Side-chain changes in a minibinder against an HTH arsR-type domain-containing protein

The target was an HTH arsR-type domain-containing protein from Methylobacteriaceae.

Target sequence: MEPSRPFASRRLLRAIEAALGRDGSITPLSLAELPKKMGVLSQEKRFLTFTFLLHAPSALTSQEIAEAIKDQHSNVLRNLHVLTAENLLVVEQDPVTSIYRYAINRITVGQIVAYFTVT

Starting minibinder sequence: QYLPLSDDSPEVAEPFARFAINQVRYLQKLDAEEGKEEGGELRVRREGNKLQVYYGDEAVFRALFDSPEQARKWFEFFRKNLPDARFEEA

In silico complex, binder last:
Amino acid sequence: MEPSRPFASRRLLRAIEAALGRDGSITPLSLAELPKKMGVLSQEKRFLTFTFLLHAPSALTSQEIAEAIKDQHSNVLRNLHVLTAENLLVVEQDPVTSIYRYAINRITVGQIVAYFTVT
Amino acid sequence: QYLPLSDDSPEVAEPFARFAINQVRYLQKLDAEEGKEEGGELRVRREGNKLQVYYGDEAVFRALFDSPEQARKWFEFFRKNLPDARFEEA
């Protein structure tokens, strides 16, 4: 059965669901909240960063991300900060090294997917 | 299912249209990584006040506007930004 999704492809949704390890019910994100998150993801480099992190097995540093997507480190940092500010990513700081690592915010991303699956 | 875009102002509608373009690039990259030289066919279809974009059998954009004129405006947006697509009107 092909899921009926107004603006998200089947393979993108599958990648998101795989990254979440989804279990149980999640409250869908409202249609009023969705445009701003879509605006953040509408920029090509931010979308590339986001989808790279969907496929990453663990949280990654900005340098690891920059090397992987072949972009300047300063651009990657800027995009990571925007994604984090919109709650699409979470960031943690290693208590010993003070290095920051970024990963998908499973709660927020789950709410986006729940919007698509409920409707 | 169609995304209702009663407000088709750029700050509302353009993010979704550009997100669709990003998805096309993502799907093309996935196909290339699997060794599929010719990936899916990219199609942009307008039916009255409905506008759809497909990559192969995957919809990346399906929107319902308030009027055919609004749908035509965003159809032309895709014509400019996805010039390699097959453009269809019914």
């Amino acid at each position: 059965m092909e899921p009926s999704r107004p603006f998200a492809s089947r393979r993108l949704l599958r990648a998101i669901e795989a990254a979440l390890g989804r279990d149980g019910s999640i409250t869908p994100l409202s249609l009023a909240e969705l445009p701003k998150k879509m605006g953040v993801l509408s920029q090509e480099k931010r979308f590339l960063t986001f989808t790279f992190l969907l496929h990453a097995p663990s949280a990654l540093t900005s340098q690891e991300i920059a090397e992987a997507i072949k972009d300047q480190h300063s651009n990657v940092l800027r995009n990571l900060h925007v994604l984090t500010a919109e709650n699409l990513l979470v960031v943690e700081q290693d208590p010993v090294t003070s290095i920051y690592r970024y990963a998908i915010n499973r709660i927020t991303v789950g709410q986006i997917v729940a919007y698509f699956t409920v409707t | 299912q169609y995304l209702p875009l009663s407000d088709d102002s750029p700050e509302v509608a353009e993010p979704f249209a550009r997100f669709a373009i990003n998805q096309v690039r993502y799907l093309q990259k996935l196909d290339a990584e699997e060794g599929k030289e010719e990936g899916g066919e990219l199609r942009v279809r307008r039916e009255g006040n409905k506008l759809q974009v497909y990559y192969g059998d995957e919809a990346v954009f399906r929107a319902l506007f308030d009027s055919p004129e609004q749908a035509r405006k965003w159809f032309e947006f895709f014509r400019k930004n996805l010039p390699d697509a097959r453009f269809e009107e019914a």

All structures and binding effects described here were predicted by computation, and none was measured in an experiment.

The first variant carried the binder change Arg18→Lys, in the first helix, where the arginine had rested against target Ser42. It ranked about level with its parent, the best design so far, and was not kept. Lysine touched the same serine, suggesting that either long, basic side chain could serve here.

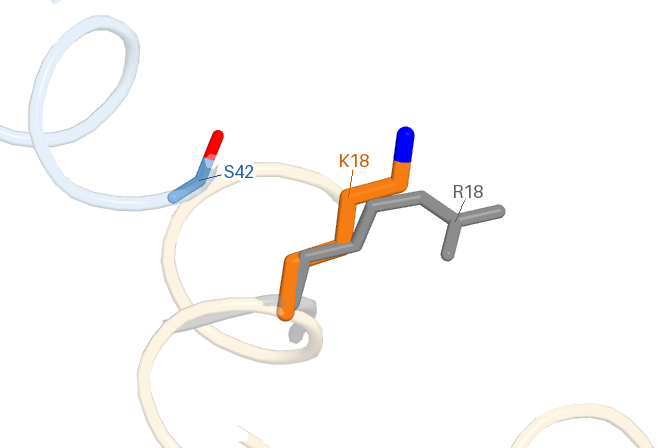
Arg18→Lys beside target Ser42, with the old side chain in gray, the new one in orange and target residues in blue. Here and below, any dashes link polar atoms that lie close in one sampled model; the text follows the consensus of the predictions, so the two can differ.

Pro15→Lys, in the same helix, replaced a proline that lay against target Met38 and Gly39. The change was computed to be neutral, and the parent stayed. Lysine kept both neighbors and apparently found no partner for its charge.

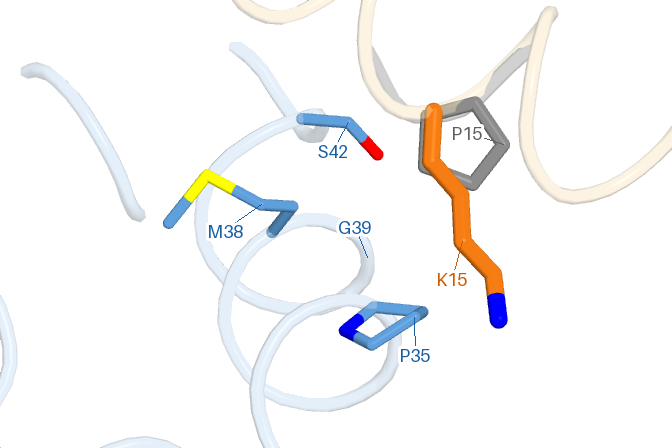
Pro15→Lys with target Pro35, Met38, Gly39 and Ser42.

Leu3→Val/Glu58→Lys altered a loop leucine that touched target Phe7 and a glutamate in the binder's third strand. The glutamate had formed a salt bridge with target Arg11 and hydrogen bonds to the backbone of Arg10 and Arg11. This variant ranked far lower, and no reliable binding arrangement emerged. Placing a positive charge beside those arginines was a likely cause, although the shorter loop residue may have contributed.

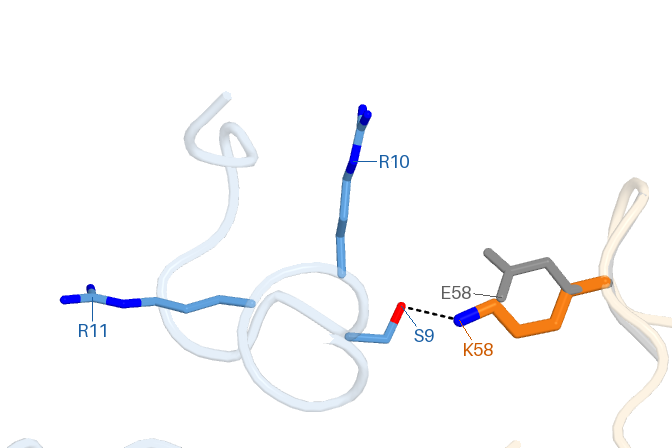
Glu58→Lys with target Ser9, Arg10 and Arg11.

Gln1→Ile/Gln23→Met made two glutamines nonpolar. Binder Gln1 had hydrogen-bonded to target Ser4 and Thr119, while Gln23, in the first helix, had bonded to the target backbone at Phe7 and Ser9 and to the Ser9 side chain. The pair was computed to be unfavorable and left the complex poorly defined. Methionine could not have reproduced the amide's hydrogen bonds, a plausible cost, but neither change was tested alone.

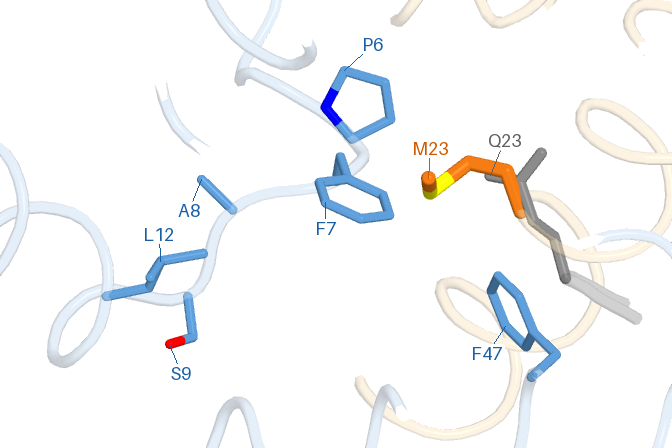
Gln23→Met with target Phe7, Ala8, Ser9 and Leu12.

In Asn22→Ala/Gln23→Arg, the same glutamine was exchanged along with its neighbor, which had touched target Phe47 and hydrogen-bonded to the backbone of target Leu41 and Ser42. The variant ranked far below the parent, and its placement on the target was uncertain. Losing both amides probably weakened the helix's hold on separate stretches of target backbone.

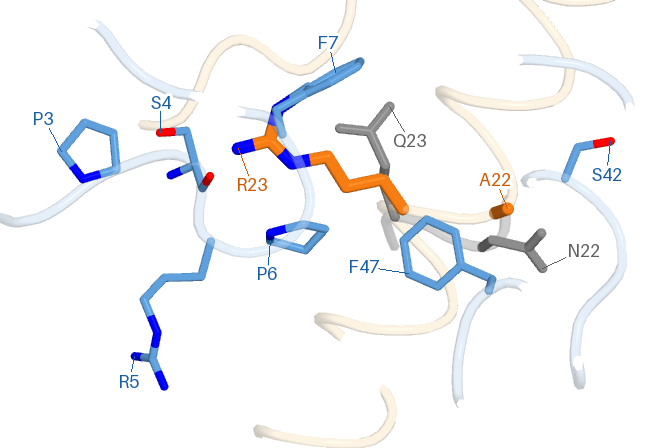
Asn22→Ala/Gln23→Arg with target Pro3 through Phe7, Ser42 and Phe47.

Pro15→Asp put a short acidic side chain in place of the proline next to target Met38 and Gly39. This variant ranked higher and became the parent. Aspartate gave up Met38, stayed against Gly39 and formed a hydrogen bond with target Ser42. That bond, which lysine had not made from this position, was the likeliest source of the gain.

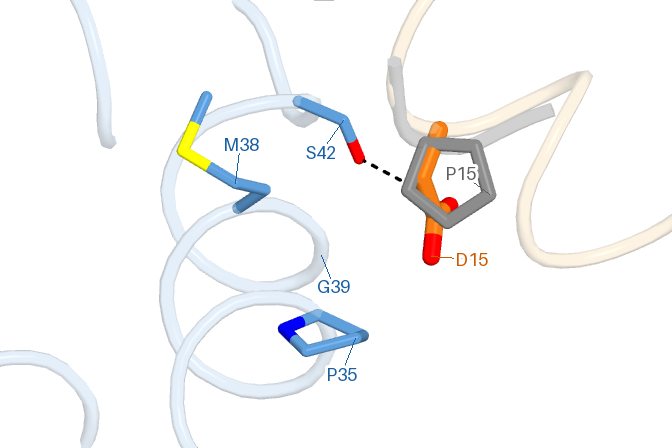
Pro15→Asp with target Pro35, Met38, Gly39 and Ser42.

Gln1→Leu/Ala59→Gln involved two lightly engaged binder residues. In this parent Gln1 only grazed target Pro6, and Ala59, on the third strand, brushed target Ser4, Arg5, Ala8 and Ser9. The combination ranked lower. Leucine remained peripheral and Gln59 gained a hydrogen bond to the target Arg5 backbone, while binder Gln23 lost contact with target Phe47. These mixed shifts did not clearly explain the decline.

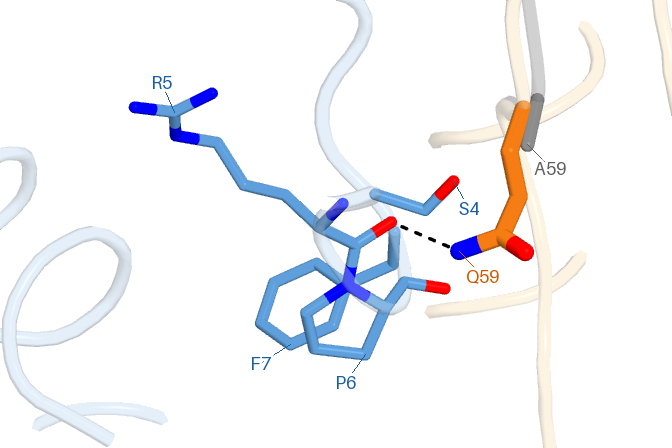
Ala59→Gln with target Ser4, Arg5, Pro6 and Phe7.

Tyr26→Glu replaced a ring on the first helix that lay against target Leu12, Phe47 and Thr51 and hydrogen-bonded to target His55. The change was computed to be strongly unfavorable, with no dependable model of the complex. A carboxylate would be costly to bury on this largely nonpolar patch and would cover less of it.

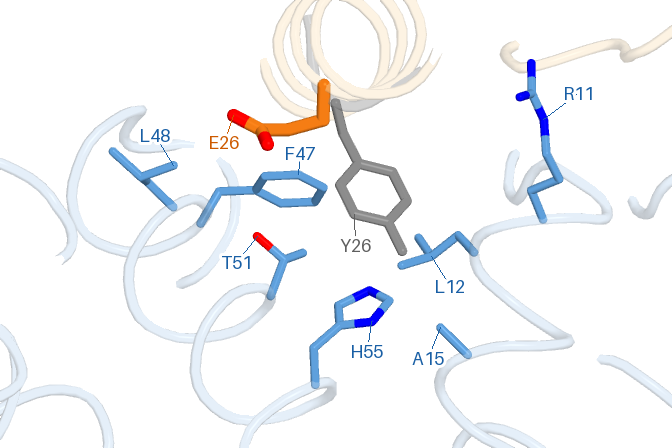
Tyr26→Glu, superimposed on the parent's pose, with target Leu12, Phe47, Thr51 and His55.

Leu27→Tyr/Arg62→Asn changed a helix leucine that leaned on target Arg11 and a third-strand arginine that met target Pro6 through packing and a bond between backbones. The variant ranked much lower and could not be placed with confidence. Tyrosine may have crowded Arg11, or asparagine may have unsettled the strand, but the two effects could not be separated.

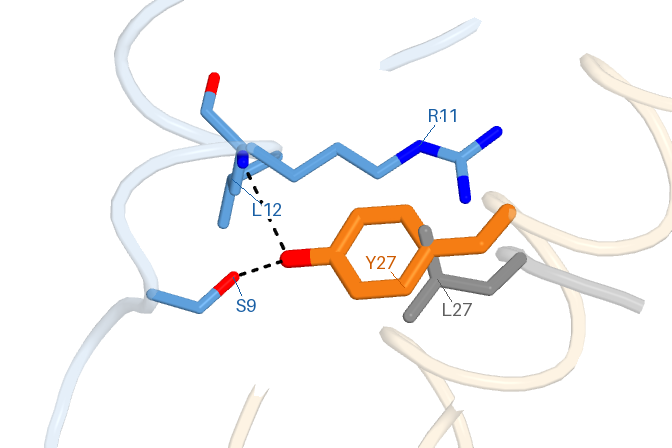
Leu27→Tyr with target Ser9, Arg11 and Leu12.

Tyr26→Phe removed only the hydroxyl, the group that had bonded to target His55. This variant ranked far lower, and its binding geometry was unresolved. Since the ring was preserved, the result suggested that the hydroxyl's hydrogen bond was central to seating the binder.

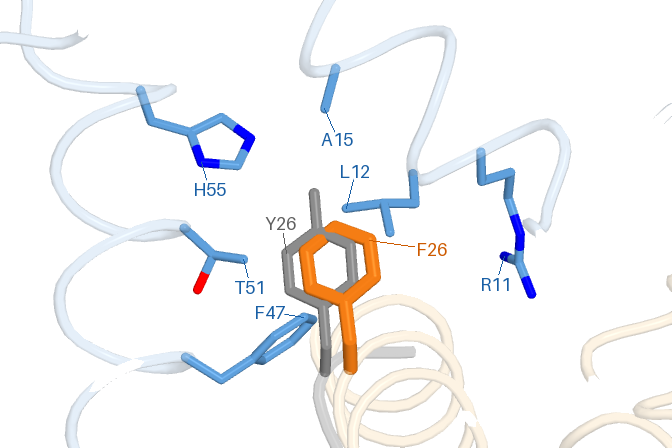
Tyr26→Phe with target Leu12, Phe47, Thr51 and His55.

Asp15→Pro/Asp66→Ala restored proline where aspartate had bonded to target Ser42 and altered a binder loop residue with no persistent target contact. Together the changes were computed to be unfavorable. Proline returned to target Met38 and Gly39, and the serine bond disappeared. This agreed with the earlier advantage of aspartate, though an effect of Ala66 could not be excluded.

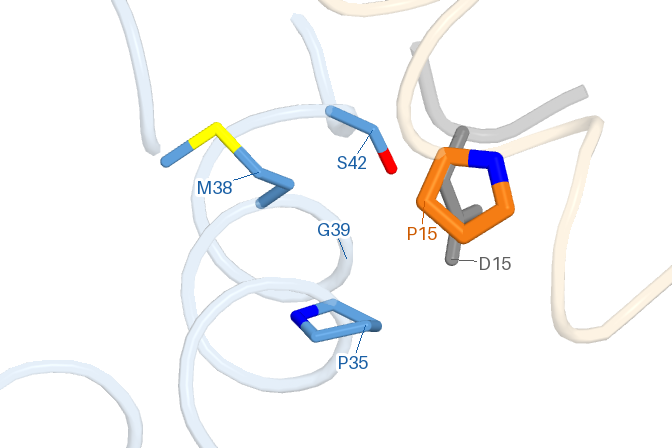
Asp15→Pro with target Pro35, Met38, Gly39 and Ser42.

Leu30→Val shortened another helix residue lying against target Arg11. The variant ranked below the parent. Valine scarcely reached the arginine, so leucine's extra length probably mattered, and valine's lower preference for helices may have added to the cost.

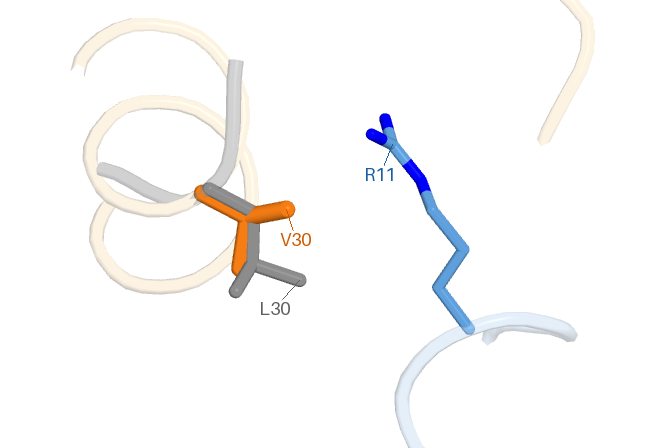
Leu30→Val beside target Arg11.

Phe61→Tyr added a hydroxyl to a third-strand ring in glancing contact with target Pro6 and Phe7. The ranking was essentially unchanged, and the parent was retained. Tyrosine made the same faint contacts, its hydroxyl apparently neither clashing nor finding a partner on the target.

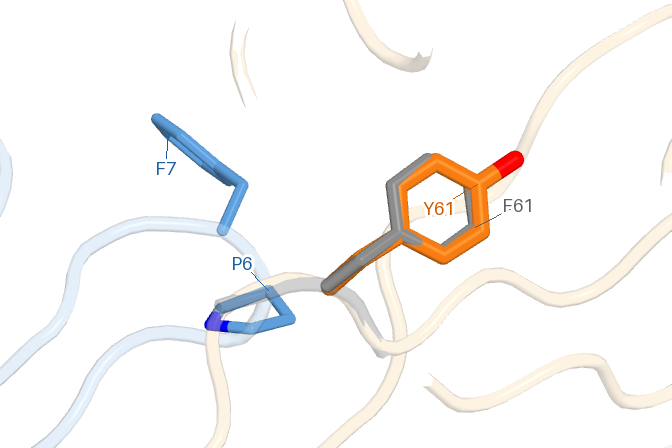
Phe61→Tyr with target Pro6 and Phe7.

Phe19→Leu/Tyr26→Ile exchanged two aromatic helix residues for aliphatic ones. Binder Phe19 had nestled among target Phe7, Leu12, Met38, Leu41 and Phe47, adjoining the patch covered by Tyr26. The pair was computed to be highly unfavorable, and no trustworthy complex was obtained. Smaller side chains probably left this surface underfilled, but losing the tyrosine could have accounted for the result by itself.

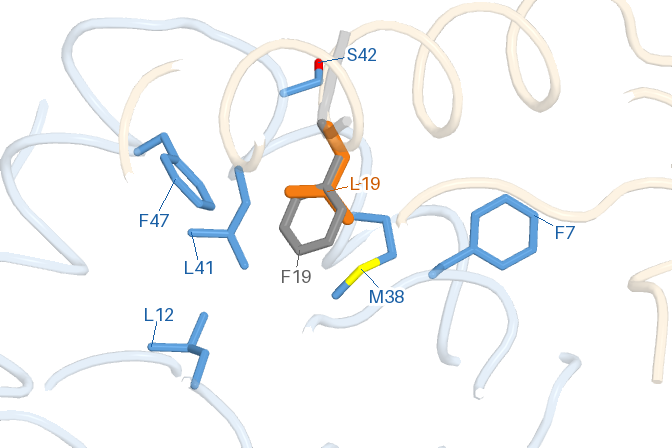
Phe19→Leu with target Phe7, Leu12, Met38, Leu41 and Phe47.

Asn22→Ala was next made alone, removing the amide that bonded to the backbone of target Leu41 and Ser42. It ranked lower. Alanine touched target Ser42 and Phe47 without those bonds, and the hydrogen bonds from binder Asp15 to target Ser42 and from binder Gln23 to the target Ser9 side chain also vanished. The asparagine thus seemed to help align its neighbors.

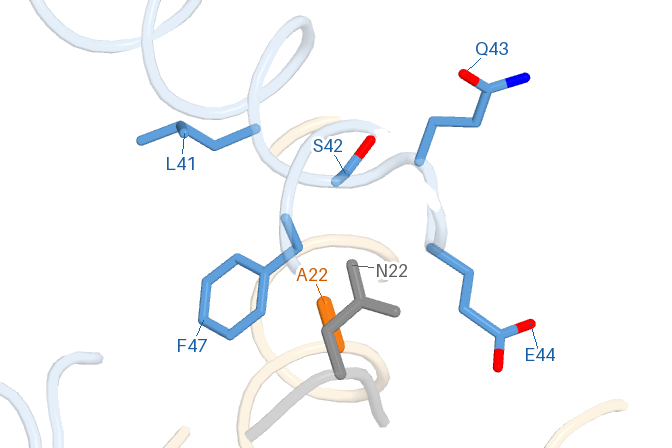
Asn22→Ala with target Leu41, Ser42 and Phe47.

Leu3→Thr/Lys29→Arg changed the loop leucine on target Phe7 and a helix lysine that just reached target Leu48. The combination was computed to be favorable and became the parent. Thr3 lay against target Ser4 and Arg5 and hydrogen-bonded to the Arg5 backbone, whereas Arg29 still only brushed Leu48. Binder Pro4 gained a backbone bond to target Ser4, binder Phe16 shifted from target Phe7 to Ser4 and Arg5, and binder Arg62 lost its backbone bond to target Pro6. A new fit to the target's N-terminal loop was a plausible explanation, although neither change was isolated.

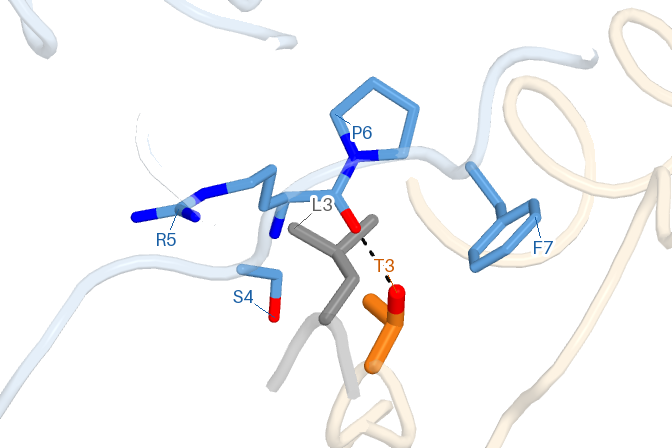
Leu3→Thr with target Ser4, Arg5, Pro6 and Phe7.

Leu27→Glu introduced an acid where leucine had rested against target Arg11. The variant ranked far lower and had no well-defined position on the target. Although a salt bridge might have been expected, binder Asp31 and Glu58 already paired with that arginine. Another acid may have repelled them while sacrificing nonpolar contact.

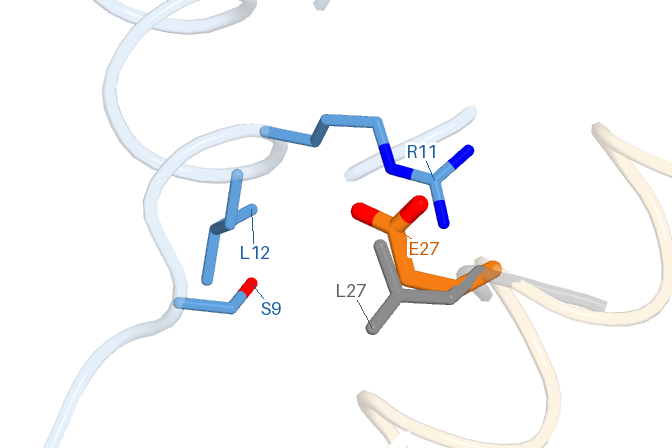
Leu27→Glu, superimposed on the parent's pose, with target Ser9, Arg11 and Leu12.

Tyr26→Leu put a smaller hydrophobic residue in place of the tyrosine spanning target Leu12, Phe47, Thr51 and His55. The computed effect was strongly unfavorable. Leucine kept Phe47 and Thr51 but lost Leu12 and the bond to His55, and binder Thr3 and Pro4 lost their hydrogen bonds to the target. Hydrophobicity alone appeared insufficient at this site.

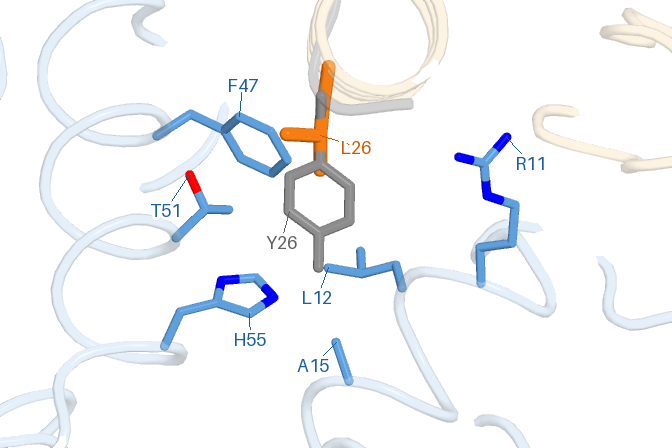
Tyr26→Leu with target Leu12, Phe47, Thr51 and His55.

Pro4→Lys replaced the loop proline whose backbone bonded to target Ser4. This variant ranked far higher and was carried forward. Lysine kept that bond and added no contact of its own. Binder Tyr26 now also packed against target His55, while binder Thr3 and Gln23 lost touch with target Ser4 and Ala8, respectively. Releasing proline's constraint may have let the loop settle, but the contacts did not explain so large a gain.

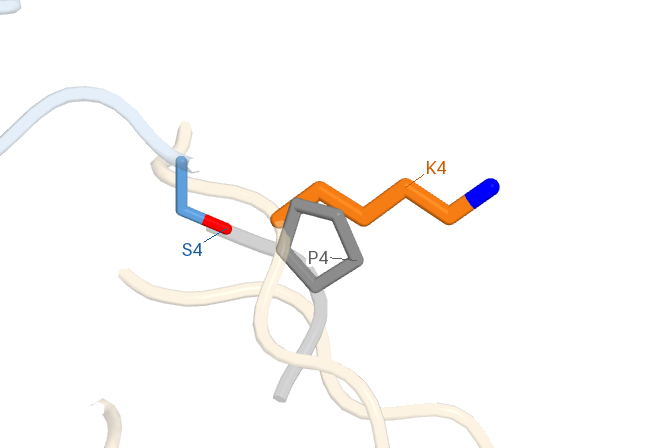
Pro4→Lys beside target Ser4.

The best design overall carried Leu3→Thr/Pro4→Lys/Pro15→Asp/Lys29→Arg. It ranked far higher than the starting design, and its interface was confidently predicted.

Final sequence: QYTKLSDDSPEVAEDFARFAINQVRYLQRLDAEEGKEEGGELRVRREGNKLQVYYGDEAVFRALFDSPEQARKWFEFFRKNLPDARFEEA

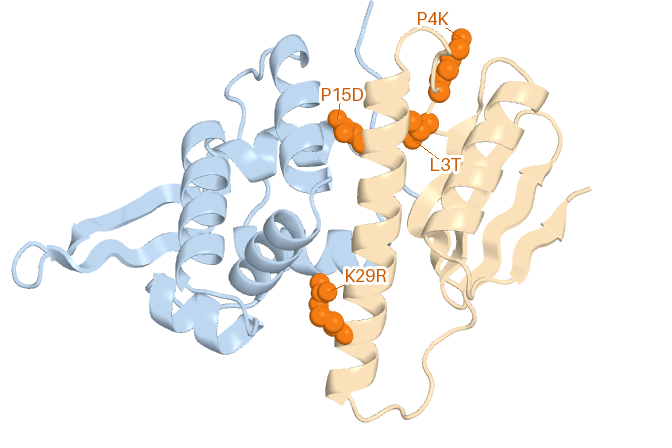
The final complex, with the target in pale blue, the binder in pale orange and side chains that differ from the start as orange spheres.

Against this target, the predictions favored a helix combining aromatic packing with well-placed hydrogen bonds. The clearest requirement was tyrosine at binder position 26, with its ring on target Leu12, Phe47 and Thr51 and its hydroxyl at His55. Binder Phe19 covered the adjoining hydrophobic surface, and the amides of Asn22 and Gln23 held the target backbone, although of these three only Asn22 was changed alone. Aspartate was preferred at binder position 15, within reach of target Ser42. Target Arg11 was best accommodated by leucines at binder positions 27 and 30, with acids at 31 and 58. In the binder's N-terminal loop, lysine was favored over proline at 4, and threonine at 3 was favorable together with arginine at helix position 29.

Conservative changes at binder positions 18 and 61 were tolerated. The predictions argued against replacing Tyr26, even with phenylalanine, and against removing the helix amides, shortening Leu30 or placing an acid at 27. On the weaker evidence of paired changes, they also disfavored a bulky ring at 27 and a positive charge at 58.